# Fitting a helical minibinder to a cold-shock protein

A β-sheet face gives a helical binder an awkward chemical problem. At this site on a cold-shock protein from Bacteroidota, valines and phenylalanines lay among charged and polar groups, so a partner had to cover greasy surface without leaving its polar neighbours unsatisfied.

Target sequence: MIREGVVVFFNKLRGFGSICSNHEIFAFVARDVKGAIYTFNEVTFLVKETLSGKRAYEIKLLIRNLFAERK

Starting 79-residue minibinder: SEEEREELFAAKDELGEKAHAAAKKSPSREELIKKIEKLAKEILAKIKSPKVRRRFRRAVKFFISKIKKFKNKKAIFAQ

Modelled complex:
Amino acid sequence: MIREGVVVFFNKLRGFGSICSNHEIFAFVARDVKGAIYTFNEVTFLVKETLSGKRAYEIKLLIRNLFAERK
Amino acid sequence: SEEEREELFAAKDELGEKAHAAAKKSPSREELIKKIEKLAKEILAKIKSPKVRRRFRRAVKFFISKIKKFKNKKAIFAQ
Repeated sequence: MIREGVVVFFNKLRGFGSICSNHEIFAFVARDVKGAIYTFNEVTFLVKETLSGKRAYEIKLLIRNLFAERK
Repeated sequence: SEEEREELFAAKDELGEKAHAAAKKSPSREELIKKIEKLAKEILAKIKSPKVRRRFRRAVKFFISKIKKFKNKKAIFAQ
């Protein structure tokens, strides 16, 4: 199930960050990010269970209306 | 390449990392938001550039608005 959230922080030098969605915090690593995202961007992501808890992956910048009829 | 861009990114990252730590210790969304506002004021006090200060305030307002918005929001995705 695809979730929406906001990037809380993304330490690009160390390659990790977190996303806030519906009062939950999800950790992520840089290699699971598709494209470019920055702190406080809105994103979509998937959730997987790990030994250390829930992780976000397939993280993408949230694009709300790119298909508003290409004329 | 601009010192202002670097200063803004550093300020946003600092707030984000501190907000992440605060979220682990906050029993409610309202407490988290209050902590974020307090942290943002502390970081803002260290920002020298008026342009960066204005941009940082806007970024914090946006961040808080998204936290507030998720309370009852259902996931919305492309199709």

The starting design presented mainly helices 1 and 3 to the target, and each variant was compared with the parent sequence, the best design up to that point. All structures and outcomes here were predicted by models, and none was tested experimentally.

## H20R

Binder His20, in helix 1, lay against target Phe9 and hydrogen-bonded to target Ser18. With H20R applied, predicted binding was reduced. No reliable pose emerged. A compact imidazole can serve an aromatic ring and a hydroxyl at once, which a long, flexible arginine probably could not.

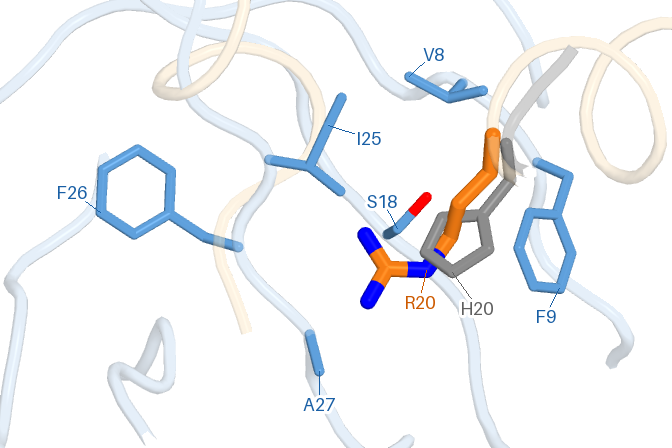
H20R overlaid on the parent pose near target Phe9 and Ser18, with the old side chain gray, the new one orange and target residues blue. Dashes in these pictures mark polar contacts in a single prediction; the description keeps to bonds found in a majority of the models.

## G16Y

Gly16, a turn earlier, only grazed target Val8 and Phe9. The G16Y variant was computed to be the weaker binder. Its placement was uncertain, and I suspect the helix ran too close to the sheet to admit a phenol ring.

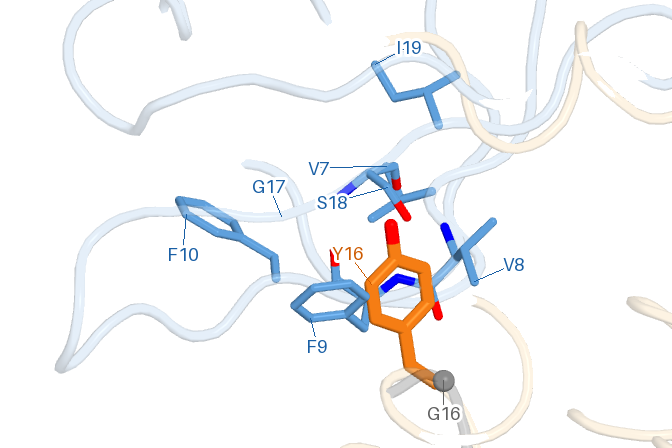
G16Y overlaid on the parent pose near target Val8 and Phe9.

## F9Q and R29K

The binder's own Phe9 had no consistent contact, while Arg29 in helix 2 packed against and hydrogen-bonded to target His23. Together, F9Q and R29K gave a tighter predicted binder, which became the parent sequence.

The pose shifted. Gln9 brushed target Tyr38 and Thr39, Lys29 kept only the packing on His23, and binder Lys12 lost its hydrogen bond to the Thr39 backbone. These contacts did not explain the gain, and neither mutation could be credited alone.

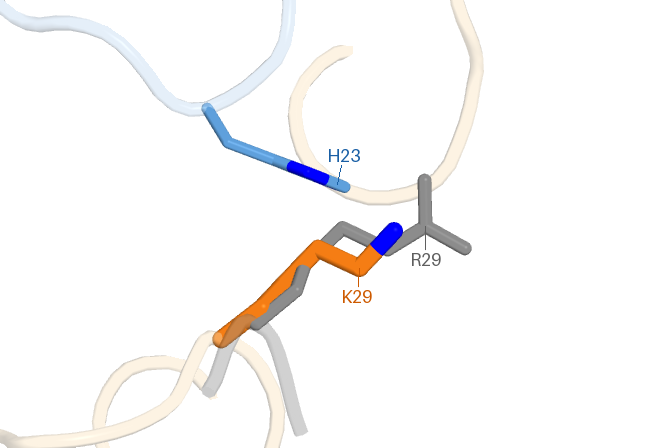
R29K beside target His23.

## A59F and F62W

In helix 3, Ala59 lightly touched target Phe40, and Phe62 skimmed target Phe40 and Glu42. The binder with A59F and F62W was a much weaker prospect in the predictions. It had no convincing pose; either larger side chain, or both, may have crowded the interface.

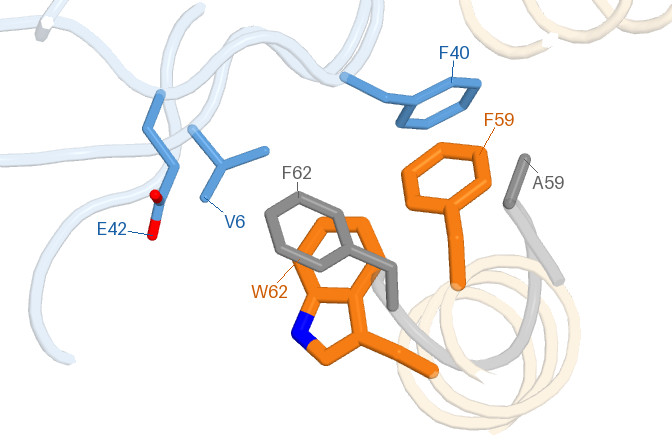
A59F and F62W near target Val6, Phe40 and Glu42.

## F70M

Phe70, at the end of helix 3, rested on target Asn22. F70M made the design bind worse in the model. The complex was too uncertain to interpret, though flexible methionine may have been a poor substitute for a flat ring.

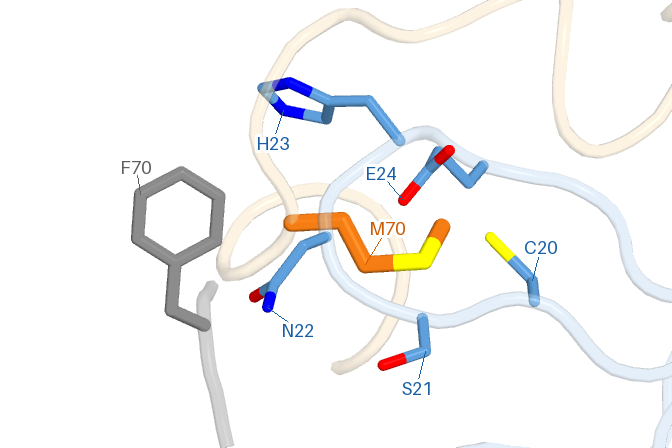
F70M overlaid on the parent pose near target Cys20, Asn22 and His23.

## K12Q and F63Q

Binder Lys12 leaned on target Phe40, and binder Phe63 covered target Val6, Val8 and Phe40. With K12Q and F63Q applied, predicted binding fell sharply. No dependable pose remained. Putting an amide on that hydrophobic patch was a plausible cause, but the change at position 12 could also have contributed.

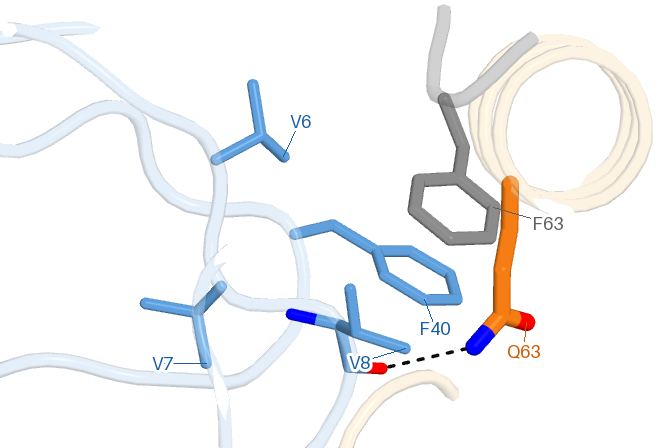
F63Q near target Val6, Val8 and Phe40.

## K71M

Lys71, also at the end of helix 3, made only glancing contact with target Asn22. The K71M variant was predicted to be a far stronger binder and was carried forward.

The binder settled into a new pose, with a backbone hydrogen bond between Met71 and target His23. Binder Ile67 now packed on target Cys20, and binder Lys69 formed a salt bridge with target Glu42, although it also approached the like-charged target Arg64. Binder Lys29 left His23. Since the new hydrogen bond involved backbone, the uncharged side chain probably helped indirectly, by letting this end of the helix seat better.

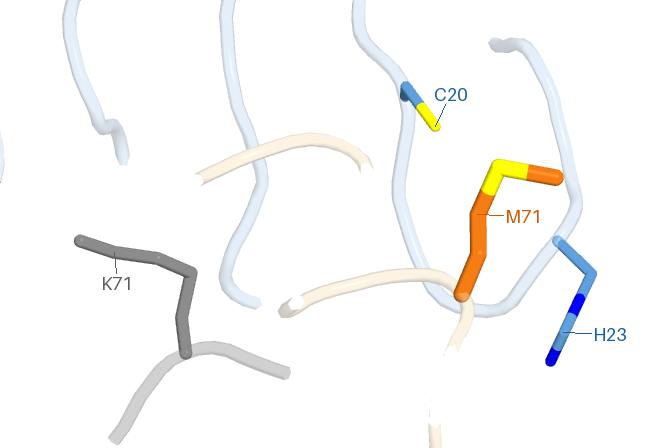
K71M near target Cys20 and His23, with the old binder overlaid on the new pose.

## E17K

Glu17 in helix 1 packed against target Phe9. Evaluating E17K gave a far looser predicted binder. No pose could be trusted. Lysine also has methylenes to lay against a ring, so the reversed charge or loss of the carboxylate seemed the likelier cause.

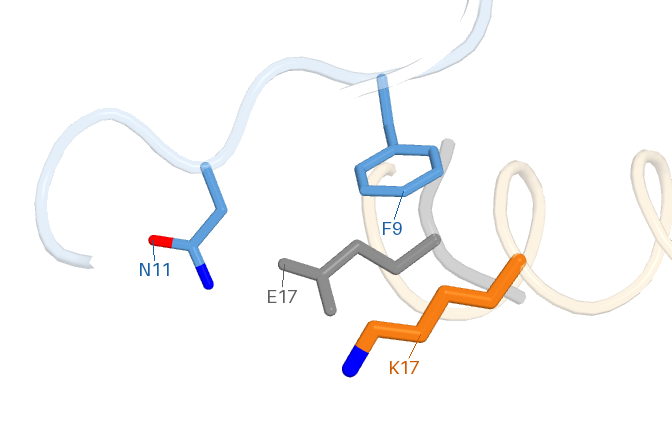
E17K near target Phe9 and Asn11.

## F70L

Binder Phe70 now lay across target Glu4, Gly5, Val6 and Ser21, with backbone-to-backbone hydrogen bonds to target Asn22 and His23. The binder with F70L was a much weaker candidate by prediction.

Leu70 reached only Gly5 and Val6, and those backbone bonds disappeared, as did the Ile67 packing and Lys69 salt bridge. New packing of binder Lys29 and Met71 on target His23, and binder Ala59 on target Phe40, did not compensate. Glycine leaves a flat spot on a strand, which a ring probably covered better than branched leucine.

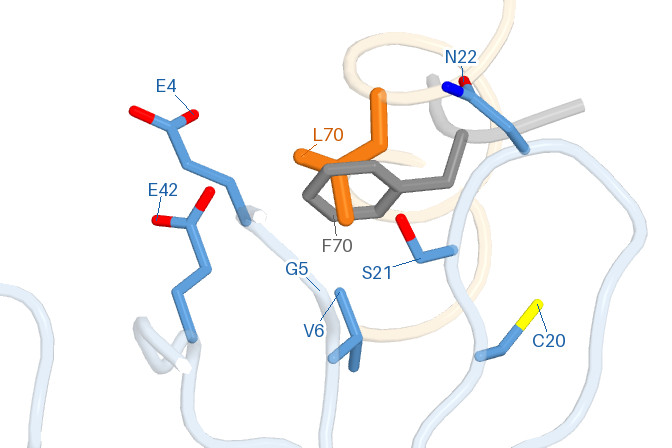
F70L near target Glu4, Gly5, Val6 and Ser21.

## F70Y

F70Y added a hydroxyl to the same ring over target Glu4, Gly5 and Val6. It made the design bind better in the model, and this variant became the parent sequence.

Tyr70 retained that packing and the backbone bonds, exchanged target Ser21 for Cys20 and Glu42, and hydrogen-bonded to Glu42. Tyrosine apparently preserved the flat fit while offering the carboxylate a donor.

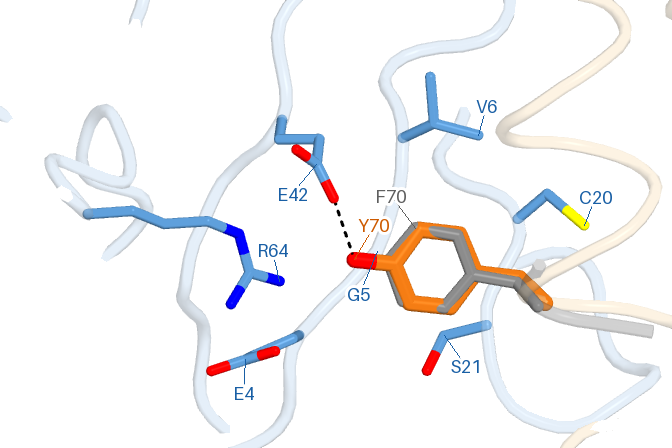
F70Y near target Gly5, Val6, Cys20 and Glu42.

## F63L and K69P

Binder Phe63 spanned target Val6, Val8 and Phe40, while binder Lys69 paired with target Glu42 near Arg64. With F63L and K69P applied, expected binding was greatly reduced.

Leu63 held only Phe40, and Pro69 merely brushed target His23. As the pose moved, binder Gln9 gained target Tyr38 and binder Phe62 gained Val6, but binder Lys66, Ile67 and Tyr70 lost packing on target Glu42, Cys20 and Glu4, respectively. Reduced hydrophobic cover, the missing salt bridge and proline's strain on the helix could all have mattered.

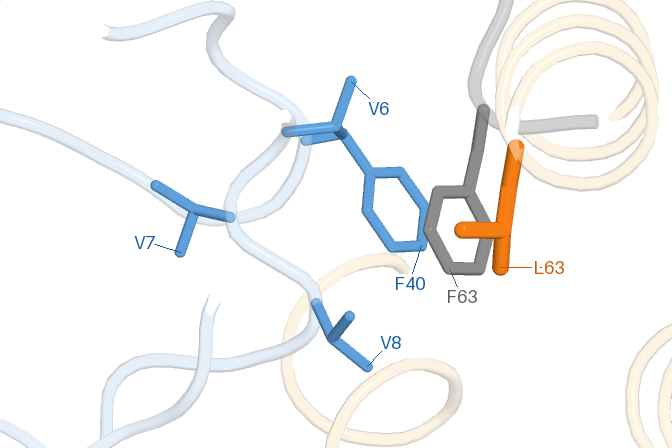
F63L near target Val6, Val8 and Phe40.

## L15K

Leu15 in helix 1 packed against target Phe40. The L15K variant was modelled as much the weaker binder. It found no settled pose, plausibly because a charge was costly where leucine had shielded an aromatic ring.

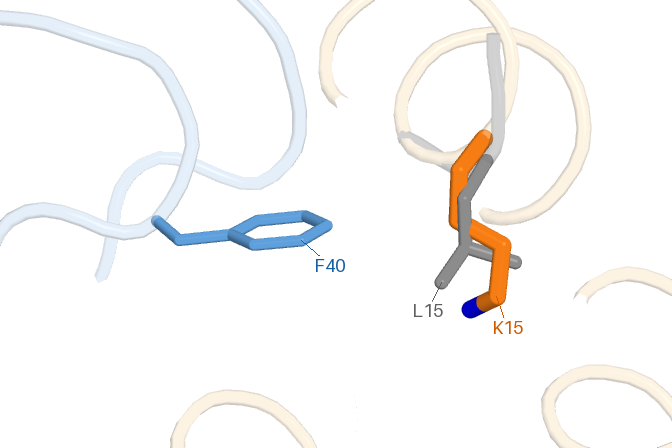
L15K beside target Phe40.

## Y70M

Binder Tyr70 covered the target surface around Gly5 and hydrogen-bonded to target Glu42, Asn22 and His23. Testing Y70M returned a far looser predicted binder.

Met70 packed only on target Cys20. The tyrosine's hydrogen bonds vanished, along with the Ile67 packing, Lys69 salt bridge and Met71 backbone bond, although binder Lys74 picked up His23. Taken with the other mutations here, this suggested that an aromatic ring anchored the whole end of the helix.

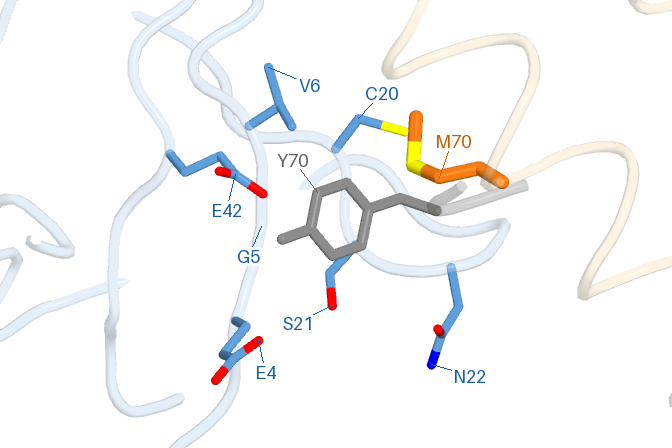
Y70M near target Gly5, Val6, Cys20 and Glu42.

## S49N

Ser49, in a binder loop, had no lasting contact with the target. The binder with S49N was comparable to the parent sequence in the predictions and was not retained. Asn49 likewise stayed clear of the interface.

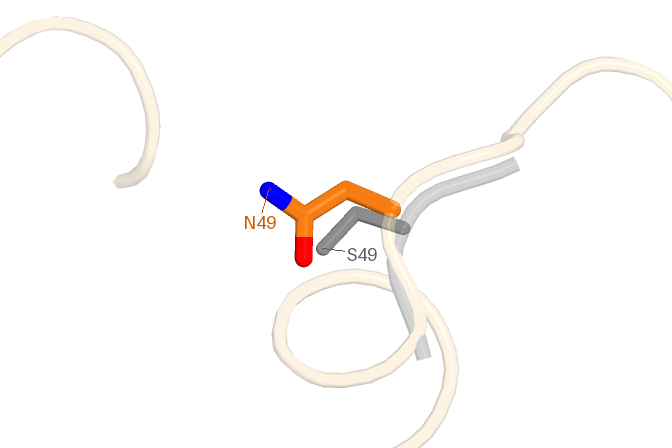
S49N, with no target residue close enough to draw.

## E37K

Glu37 in helix 2 also lacked a stable target contact. E37K made little difference to computed binding and was set aside. Lys37 found no partner either, so the charge reversal was probably too remote to matter.

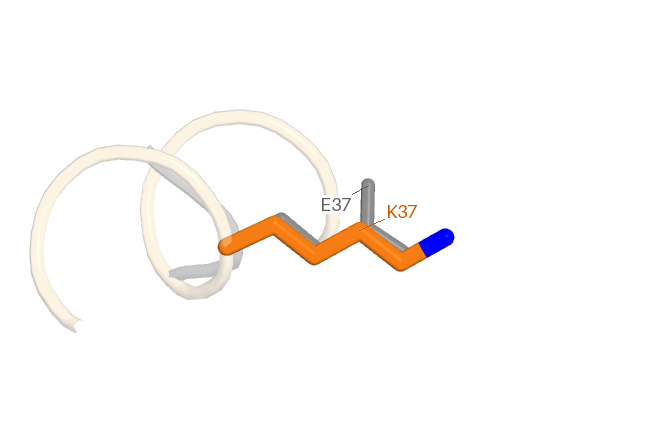
E37K, with no target residue within drawing range.

## E17Y and F63L

Binder Glu17 packed on target Phe9 and by now also hydrogen-bonded to target Asn11; binder Phe63 still covered target Val6, Val8 and Phe40. With E17Y and F63L applied, predicted binding dropped steeply.

Tyr17 kept Phe9 but lost Asn11, Leu63 again lost both valines, and binder Ile67 left target Cys20. Either mutation could have been responsible, since each gave up part of its predecessor's contacts.

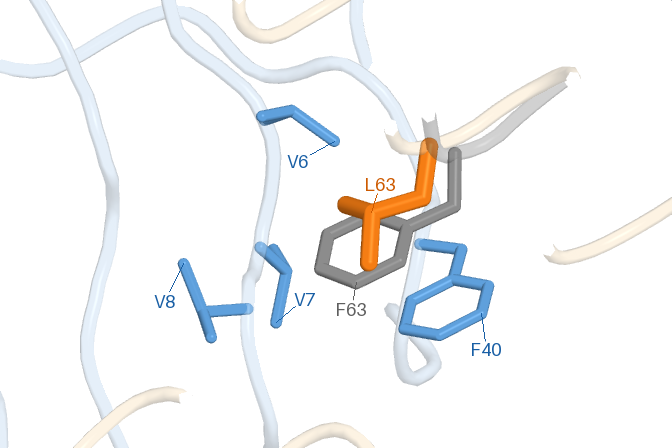
F63L near target Val6, Val7, Val8 and Phe40.

## K12Y

Binder Lys12 lay along target Phe40. The K12Y variant was predicted to be a far weaker binder. No credible pose was obtained. Lysine's long, pliable chain may have fitted beside that ring in a way that rigid tyrosine could not.

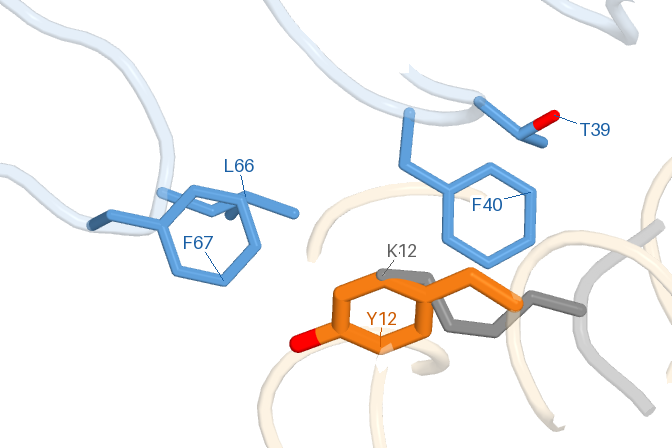
K12Y near target Thr39 and Phe40.

## K35R and I76N

Neither Lys35 in helix 2 nor Ile76 in helix 4 touched the target consistently. Combining K35R and I76N gave about as tight a predicted binder as the parent sequence, which stayed in place. Neither replacement made a persistent contact.

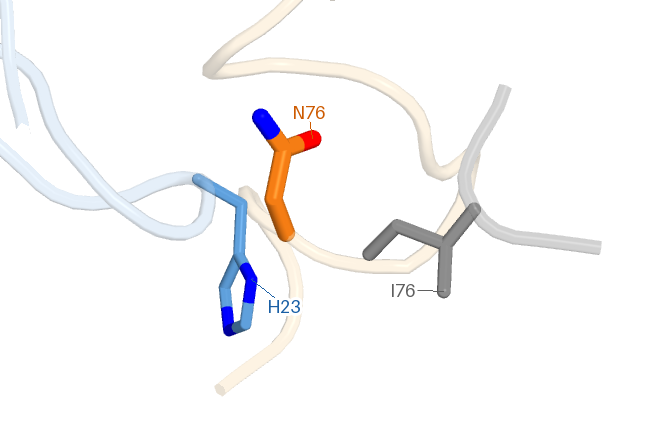
I76N near target His23, with the old binder overlaid on the new pose.

## The final design

The best design carried F9Q, R29K, F70Y and K71M. It was predicted to bind far better than the starting sequence, with a confidently modelled interface.

Final sequence: SEEEREELQAAKDELGEKAHAAAKKSPSKEELIKKIEKLAKEILAKIKSPKVRRRFRRAVKFFISKIKKYMNKKAIFAQ

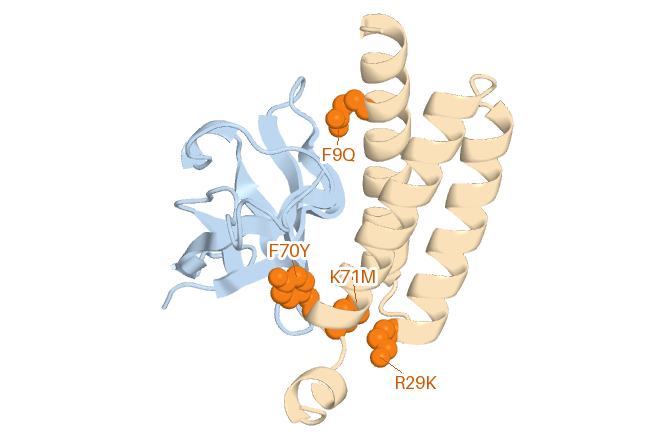
The final complex, with the target pale blue, the binder pale orange and side chains differing from the start shown as orange spheres.

## What the predictions favored

On helix 1, the predictions favored Lys12 and Leu15 against target Phe40, and Glu17 and His20 against target Phe9, with hydrogen bonds to target Asn11 and Ser18, respectively. Binder Asp13 bonded to target Thr39 but was never varied.

On helix 3, they favored an aromatic ring at position 70, best of all a tyrosine reaching target Glu42, followed by methionine rather than lysine at 71. Phe63 bridged target Val6, Val8 and Phe40, and appeared worth keeping, although it was never mutated alone. Binder Lys66 and Lys69 complemented Glu42, while Ile67 covered target Cys20.

The predictions argued against bulky rings at binder positions 12 and 16, positive charge at 15, 17 or 20, and non-aromatic side chains at 70. Enlarging positions 59 and 62 together was also disfavored, as was proline at 69 combined with leucine at 63.